# A nanobody against a creatinase N-terminal domain-containing protein

The target is a creatinase N-terminal domain-containing protein from Candidatus Kaiserbacteria.

Target sequence: MLLTTRTIPGAVLLAKGLNIHTLSVLRPNTVEYLAGSAVGIKIYEIGGVKFWRHVRYQDEAPLYQHIFSSIRHFRYGFALVVKQGKYFHIDPTGKAVYRWRFIDATDVRSDGMSLVQHPKMVGWHRFHVPSGCFADDWSNKK

Starting nanobody, numbered sequentially along the chain: QVQLQESGGGLVQAGGSLRLSCAASGNISSLYVMGWYRQAPGKEREFVAAISSNGFTDYADSVKGRFTISRDNAKNTVYLQMNSLKPEDTAVYYCASLNNDYWGQGTQVTVSS

The predicted pose of the binder on its target:
């Protein structure tokens, strides 16, 4: 599943009371930016196959060369991605921030937290993305 | 595919209360984590509260003890009870599916002093 937000500089995307947040509706070579972000998402199409990468605002240069099966916009310095059916967060260089892999997750909040689901844990848990720790462990270590 | 419709916003005096509702329709089987974000003019959208399908709740520090999130799975509706409102709570409040990145249109909450 691949979701993105169309962005108007300086504002949250508004479409007269509709919220349309899928990359499947974007044309190839389109770049989407969140307001105030120096990083966007560019859609490529080669041989009828679409893929997505994070790109710099200035020159649309990709931040990394590898491809994820799904990406979301950077929020608070991290982006949620999917590779081989597993959810995790990357930094602006495209590198995973931690070794954990999840079956579902949310974008990062301003406090560094994401809600995550792991196949060996019941339910949803708070996870501190910058440190790569579940919230209980992070709280004990700081 | 998924529509989220907020209601219950309005103008309220400081110290007052409001209850926001978010009705979900469409292909709702994967809406495991629902929540509320808010955005004041000129600021980034910020997290307010979340509730998972199995009842886990989480809150931003700024609203703990004042706001309560709940859900009625039979009605596919999520609620935000906002008590002891402050002028700093003034914002557009968005309902969202946080694990799927679906968002509602927003409802205005204005807290006057």
């Amino acid at each position: 599943m691949l979701l993105t937000t169309r962005t108007i500089p300086g504002a949250v995307l508004l479409a007269k009371g509709l919220n349309i947040h899928t990359l499947s509706v974007l044309r190839p070579n389109t770049v989407e930016y969140l307001a105030g972000s120096a990083v966007g998402i560019k859609i490529y199409e080669i041989g009828g196959v679409k893929f997505w990468r994070h790109v710099r605002y200035q020159d649309e240069a990709p931040l990394y060369q590898h491809i994820f099966s799904s990406i979301r916009h950077f929020r608070y310095g991290f982006a949620l991605v999917v590779k081989q059916g597993k959810y995790f967060h990357i930094d602006p260089t495209g590198k995973a921030v931690y070794r954990w892999r999840f079956i579902d997750a949310t974008d990062v909040r301003s406090d560094g937290m994401s809600l995550v689901q792991h196949p060996k844990m019941v339910g949803w848990h708070r996870f501190h993305v910058p440190s790569g720790c579940f919230a209980d462990d992070w709280s004990n270590k700081k | 595919q998924v529509q989220l419709q907020e209601s219950g916003g309005g103008l309220v005096q400081a110290g007052g209360s409001l209850r926001l509702s978010c009705a979900a329709s469409g292909n709702i089987s994967s809406l495991y984590v629902m929540g509320w974000y808010r955005q004041a003019p000129g600021k980034e959208r910020e997290f307010v509260a979340a509730i998972s399908s199995n009842g886990f709740t989480d809150y931003a520090d700024s609203v703990k003890g004042r706001f309560t999130i709940s859900r009625d799975n039979a009605k596919n509706t999520v609620y935000l009870q906002m008590n002891s409102l402050k002028p700093e709570d003034t914002a557009v409040y968005y309902c969202a599916s946080l694990n799927n990145d679906y968002w509602g249109q927003g409802t205005q909450v204005t807290v006057s002093s």

All structures and binding effects here are computed rather than measured, and may be mistaken.

## CDR3 and CDR1 around the target's Asp104

The first trial, N99D/D101S in CDR3, is predicted to be severely damaging. In the starting design, Asn99 hydrogen-bonds to the target's Asp104, lies against its Trp124 and makes a backbone hydrogen bond to its Arg72. The binder's Asp101 also rests on that arginine. The variant has no reliable docked position. Placing a carboxylate beside the target's Asp104 is a plausible cause, though the swaps are not separated.

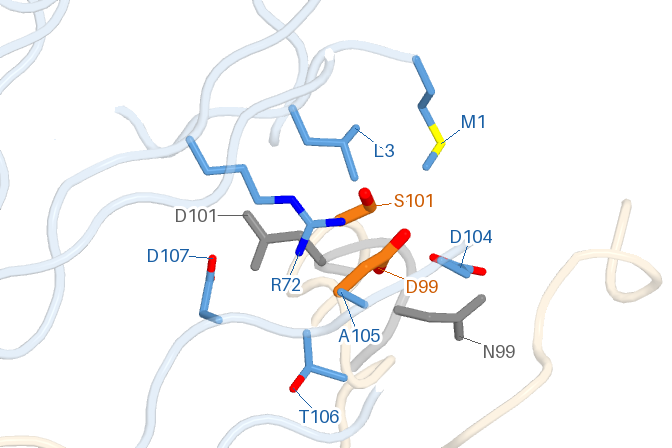
N99D/D101S overlaid on the starting pose near the target's Arg72, Asp104 and Asp107, with old side chains gray, new ones orange and target residues blue. In every panel, a dashed line is a polar contact in that particular model; the text follows the consensus of the predictions, so the two can differ.

S30R, in CDR1, is predicted to strengthen binding. Ser30 has no lasting contact, whereas the longer, positive arginine forms a salt bridge with the target's Asp104. That added charge pair probably explains the gain, and this design becomes the baseline.

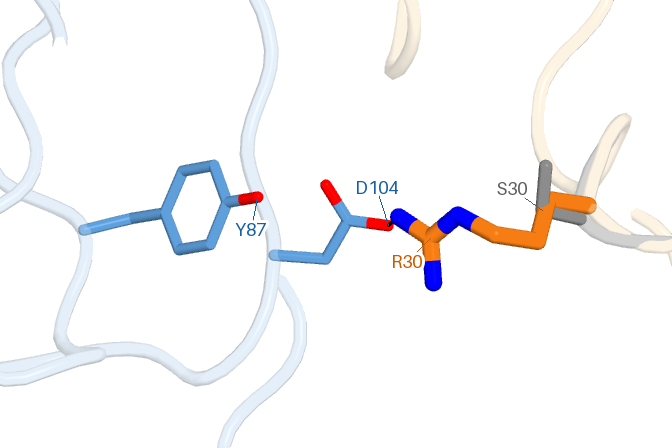
S30R with the target's Tyr87 and Asp104.

## CDR2 and CDR3 along the contact surface

N54L/D58G, both in CDR2, is predicted to weaken binding greatly. Asn54 only grazes the target's Gly123 and Trp124, but Asp58 forms salt bridges with its Arg109 and Arg126. Glycine cannot pair with either, which may be why the model no longer settles on a complex. The leucine could also contribute.

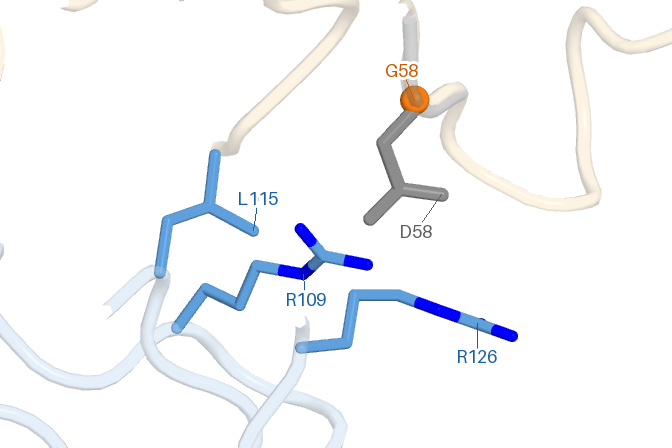
D58G overlaid on the baseline pose, with the target's Arg109, Leu115 and Arg126.

A heavy loss of binding is also predicted for F56R/L98F. Phe56 in CDR2 lies against the target's Leu115 and Arg126, while Leu98 in CDR3 meets its Thr106 and bonds through the backbone to its Arg72. Arginine would bring like charges together and phenylalanine may be too bulky, so either could account for the uncertain docking.

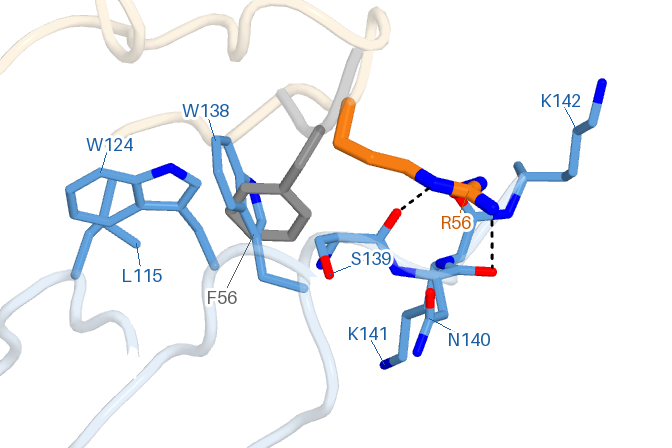
F56R with target residues including Leu115, Trp124 and Trp138.

The CDR3 pair N99Y/D101P is predicted to be very damaging. Tyrosine replaces the small amide that bonds to the target's Asp104, and proline restricts the backbone beside its Arg72. No dependable complex emerges, perhaps because the loop cannot keep its fit.

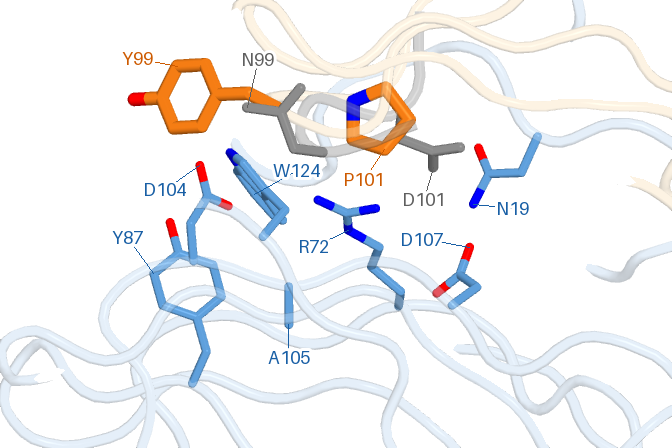
N99Y/D101P overlaid on the baseline pose, with the target's Arg72, Asp104 and Trp124.

With R30T/D101Y, predicted binding weakens sharply. Threonine gives up the salt bridge to the target's Asp104, and tyrosine puts a large ring against its Arg72. Asp101 sits close to the target's Asp107, but removing that like-charge pairing does not rescue this variant, whose placement is unresolved.

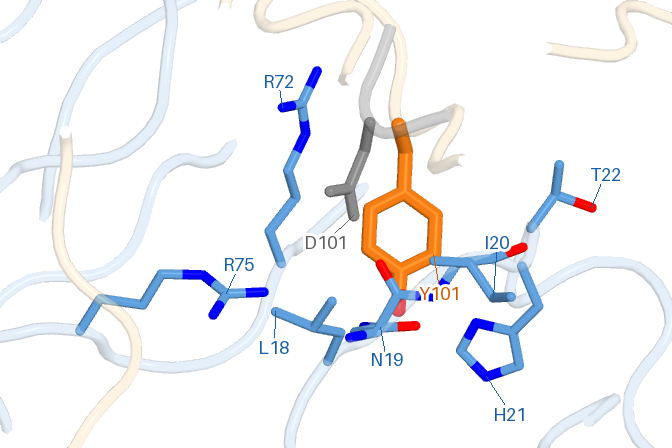
D101Y overlaid on the baseline pose, with the target's Asn19, His21 and Arg72.

S53W alone is predicted to do major damage. Ser53 in CDR2 just brushes the target's Trp124, and with tryptophan there the nanobody finds no convincing position. A light contact need not mean spare room, and the indole is probably too large.

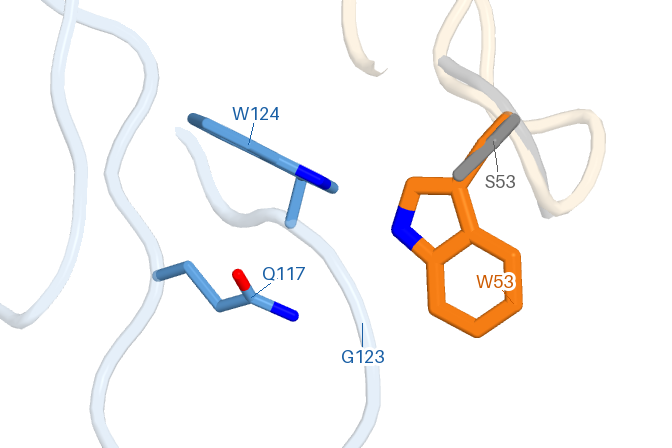
S53W overlaid on the baseline pose, with the target's Gln117, Gly123 and Trp124.

V33S/F56L is predicted to weaken binding substantially. Val33 in CDR1 provides a nonpolar surface for the target's Trp124, which a small, polar serine would replace poorly. Leucine keeps position 56 hydrophobic but removes the ring that meets the target's Leu115 and Arg126. Docking becomes unreliable, and this trial alone cannot apportion the loss.

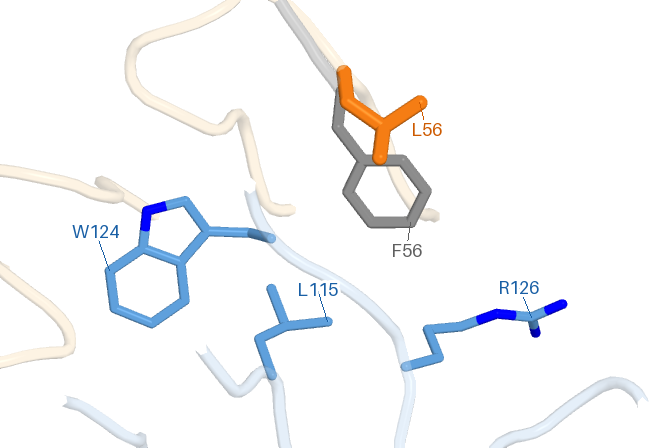
F56L overlaid on the baseline pose, with the target's Leu115, Trp124 and Arg126.

N54F/D58E is likewise predicted to be highly damaging. Glutamate retains the charge that pairs with the target's Arg109 and Arg126, yet no stable arrangement is found. Its extra length may misplace the carboxylate, or phenylalanine may crowd the target's Gly123 and Trp124.

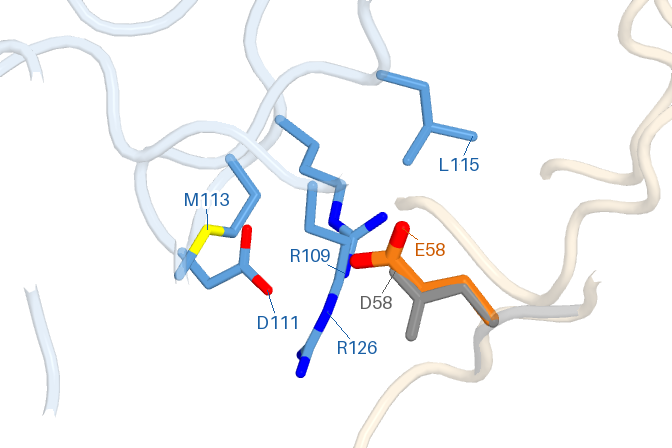
D58E overlaid on the baseline pose, with the target's Arg109, Asp111 and Arg126.

The single CDR3 swap N100D is predicted to weaken binding drastically. Asn100 makes only glancing contact with the target's Arg72, where a negative charge might seem welcome. The variant nevertheless lacks a trustworthy pose, and the contacts do not explain why.

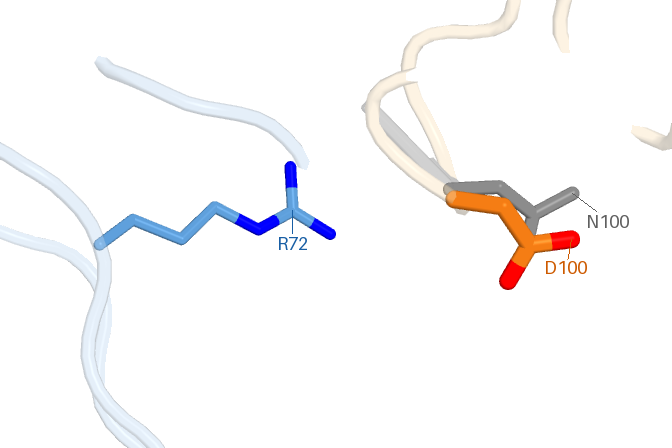
N100D overlaid on the baseline pose, with the target's Arg72.

For S53L/F56R, the predicted damage is again large. Leucine adds bulk beside the target's Trp124, and arginine replaces a hydrophobic contact next to its Leu115 and positive Arg126. The binding position becomes unclear. Both swaps echo earlier losses, but Arg56 is never tested alone.

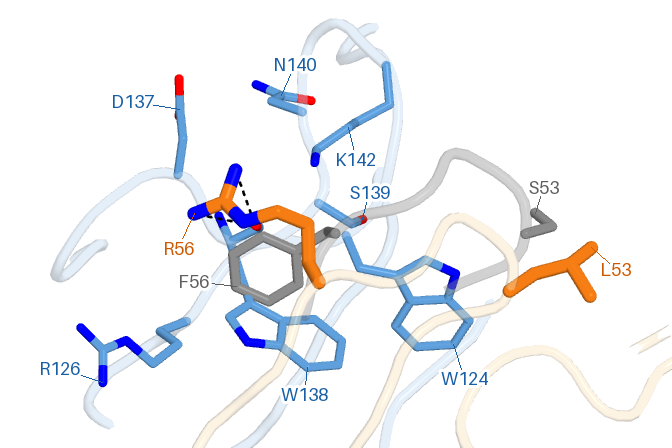
S53L/F56R with target residues including Trp124, Arg126 and Trp138.

## Position 30 and the anchors in CDR2 and CDR3

R30S/N54G is predicted to weaken binding severely. Serine removes the salt bridge to the target's Asp104, glycine removes the side chain near its Gly123 and Trp124, and no credible complex remains. The starting design docks with Ser30, so the glycine is implicated, possibly because it loosens CDR2.

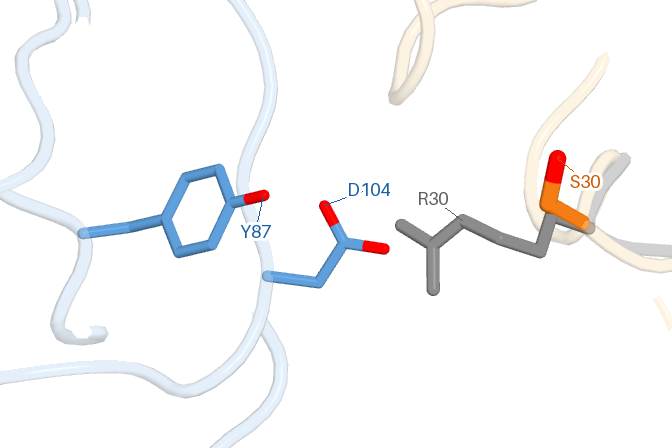
R30S overlaid on the baseline pose, with the target's Tyr87 and Asp104.

R30A is predicted to be damaging, though less so than the preceding trial. The nanobody still docks, but alanine makes no steady contact in place of the salt bridge to the target's Asp104. This suggests that Arg30 reinforces an interface that can form without it.

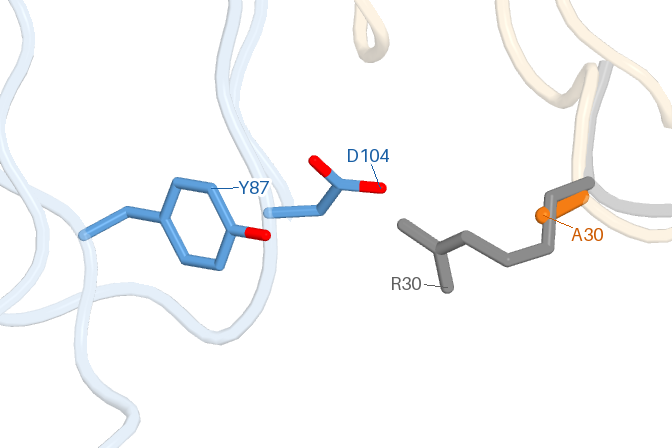
R30A with the target's Tyr87 and Asp104.

L98W is predicted to be strongly damaging. Leu98 fits against the target's Thr106 while its backbone bonds to the target's Arg72, and tryptophan leaves the docking undetermined. Together with the earlier variant carrying Phe98, this points to limited space for an aromatic ring.

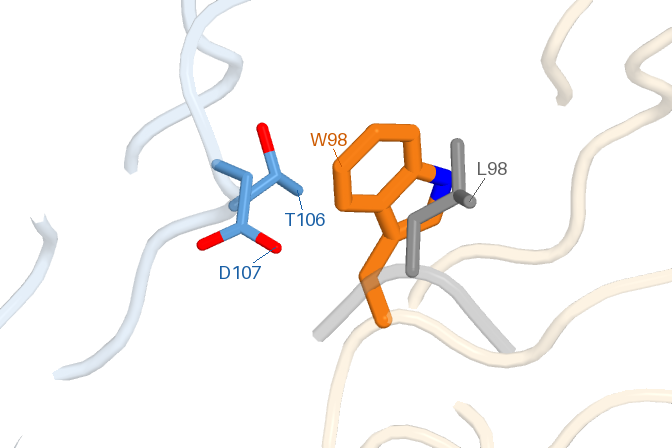
L98W overlaid on the baseline pose, with the target's Thr106 and Asp107.

Binding is predicted to weaken greatly with R30V/D58N. Valine loses the charge pair with the target's Asp104, and neutral asparagine cannot form salt bridges with its Arg109 and Arg126. This variant has no settled pose, whereas Ala30 keeps one, so the loss of Asp58 is a likely contributor.

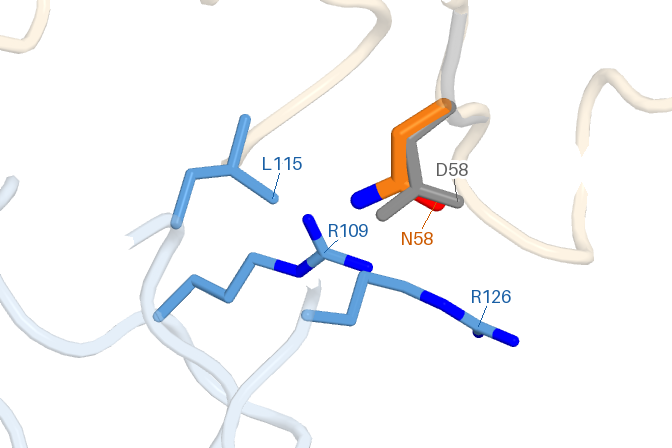
D58N overlaid on the baseline pose, with the target's Arg109, Leu115 and Arg126.

## The surface around the target's Trp124 and His125

F56L/N100T is predicted to be advantageous. Leu56 lies against the target's His125, where Phe56 meets its Leu115 and Arg126, and Thr100 lightly touches the target's Asn19 and Arg72. Elsewhere, the binder's Asn54 settles against the target's Gly123, while framework Arg45 loses a backbone hydrogen bond to the target's Tyr76.

CDR2 may be seated better, but neither swap can take sole credit. Leu56 can evidently be accommodated, which casts suspicion on V33S in the earlier pairing. Both swaps join Arg30 in the new baseline.

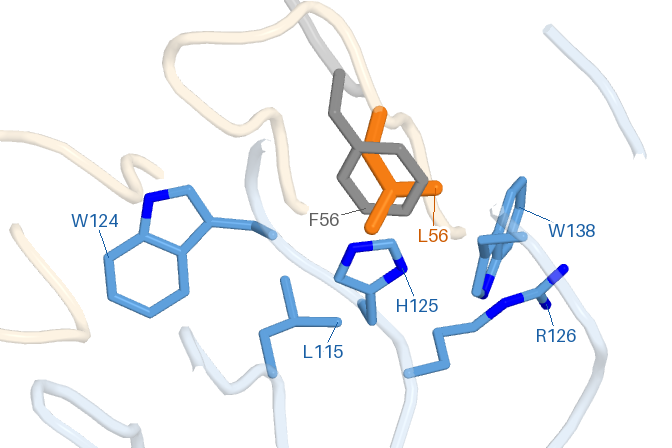
F56L with the target's Leu115, Trp124, His125 and Arg126.

Y32R/N54D is predicted to strengthen binding further. Arg32 in CDR1 keeps the contact that Tyr32 makes with the target's Trp124 and adds a salt bridge to its Asp104. Asp54 preserves the asparagine's contact with the target's Gly123 and its hydrogen bond to the Trp124 backbone, and now also presses against that tryptophan. The new salt bridge is an appealing explanation, although the swaps are only tested together. Both are kept.

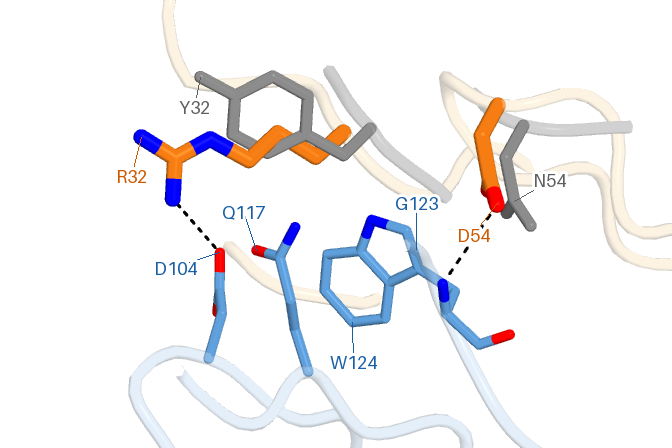
Y32R/N54D with the target's Asp104, Gln117, Gly123 and Trp124.

## What the target wants from a binder

The best design carries S30R/Y32R/N54D/F56L/N100T. It is predicted to bind far more strongly than the starting nanobody, with a confidently modelled interface.

Final sequence: QVQLQESGGGLVQAGGSLRLSCAASGNISRLRVMGWYRQAPGKEREFVAAISSDGLTDYADSVKGRFTISRDNAKNTVYLQMNSLKPEDTAVYYCASLNTDYWGQGTQVTVSS

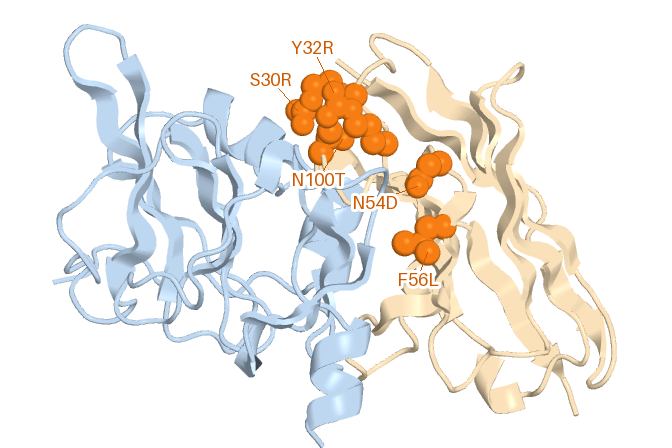
The whole final complex, with the target pale blue, the binder pale orange and side chains that differ from the start as orange spheres.

The predictions favor positive charge and hydrogen-bond donors around the target's Asp104. The binder's Arg30 and Arg32 both form salt bridges with it, and Asn99 adds a hydrogen bond. Arg30 also bonds to the target's Tyr87. The target's Arg109 and Arg126 call for the opposite charge, supplied by the binder's Asp58, with framework Phe47 resting against Arg109. Every variant that replaces Asp58, even with glutamate, is predicted to bind much worse, though each carries a second swap.

The target's Trp124 appears to favor a close-fitting rim, formed by the binder's Arg32, Val33, Ser52, Ser53, Asp54 and Leu56. The predictions support a small residue at 53, a short hydrogen-bonding one at 54, and nonpolar ones at 33 and 56. In CDR3, they favor keeping Leu98, Asn99 and Asp101 against the target's Arg72, Asp104 and Thr106, with a neutral polar residue at 100.

The clearest things to avoid are tryptophan at binder positions 53 or 98 and aspartate at 100, each predicted to be very damaging alone. Paired swaps also argue, less directly, against serine at 33, glycine or large hydrophobic residues at 54, and arginine at 56.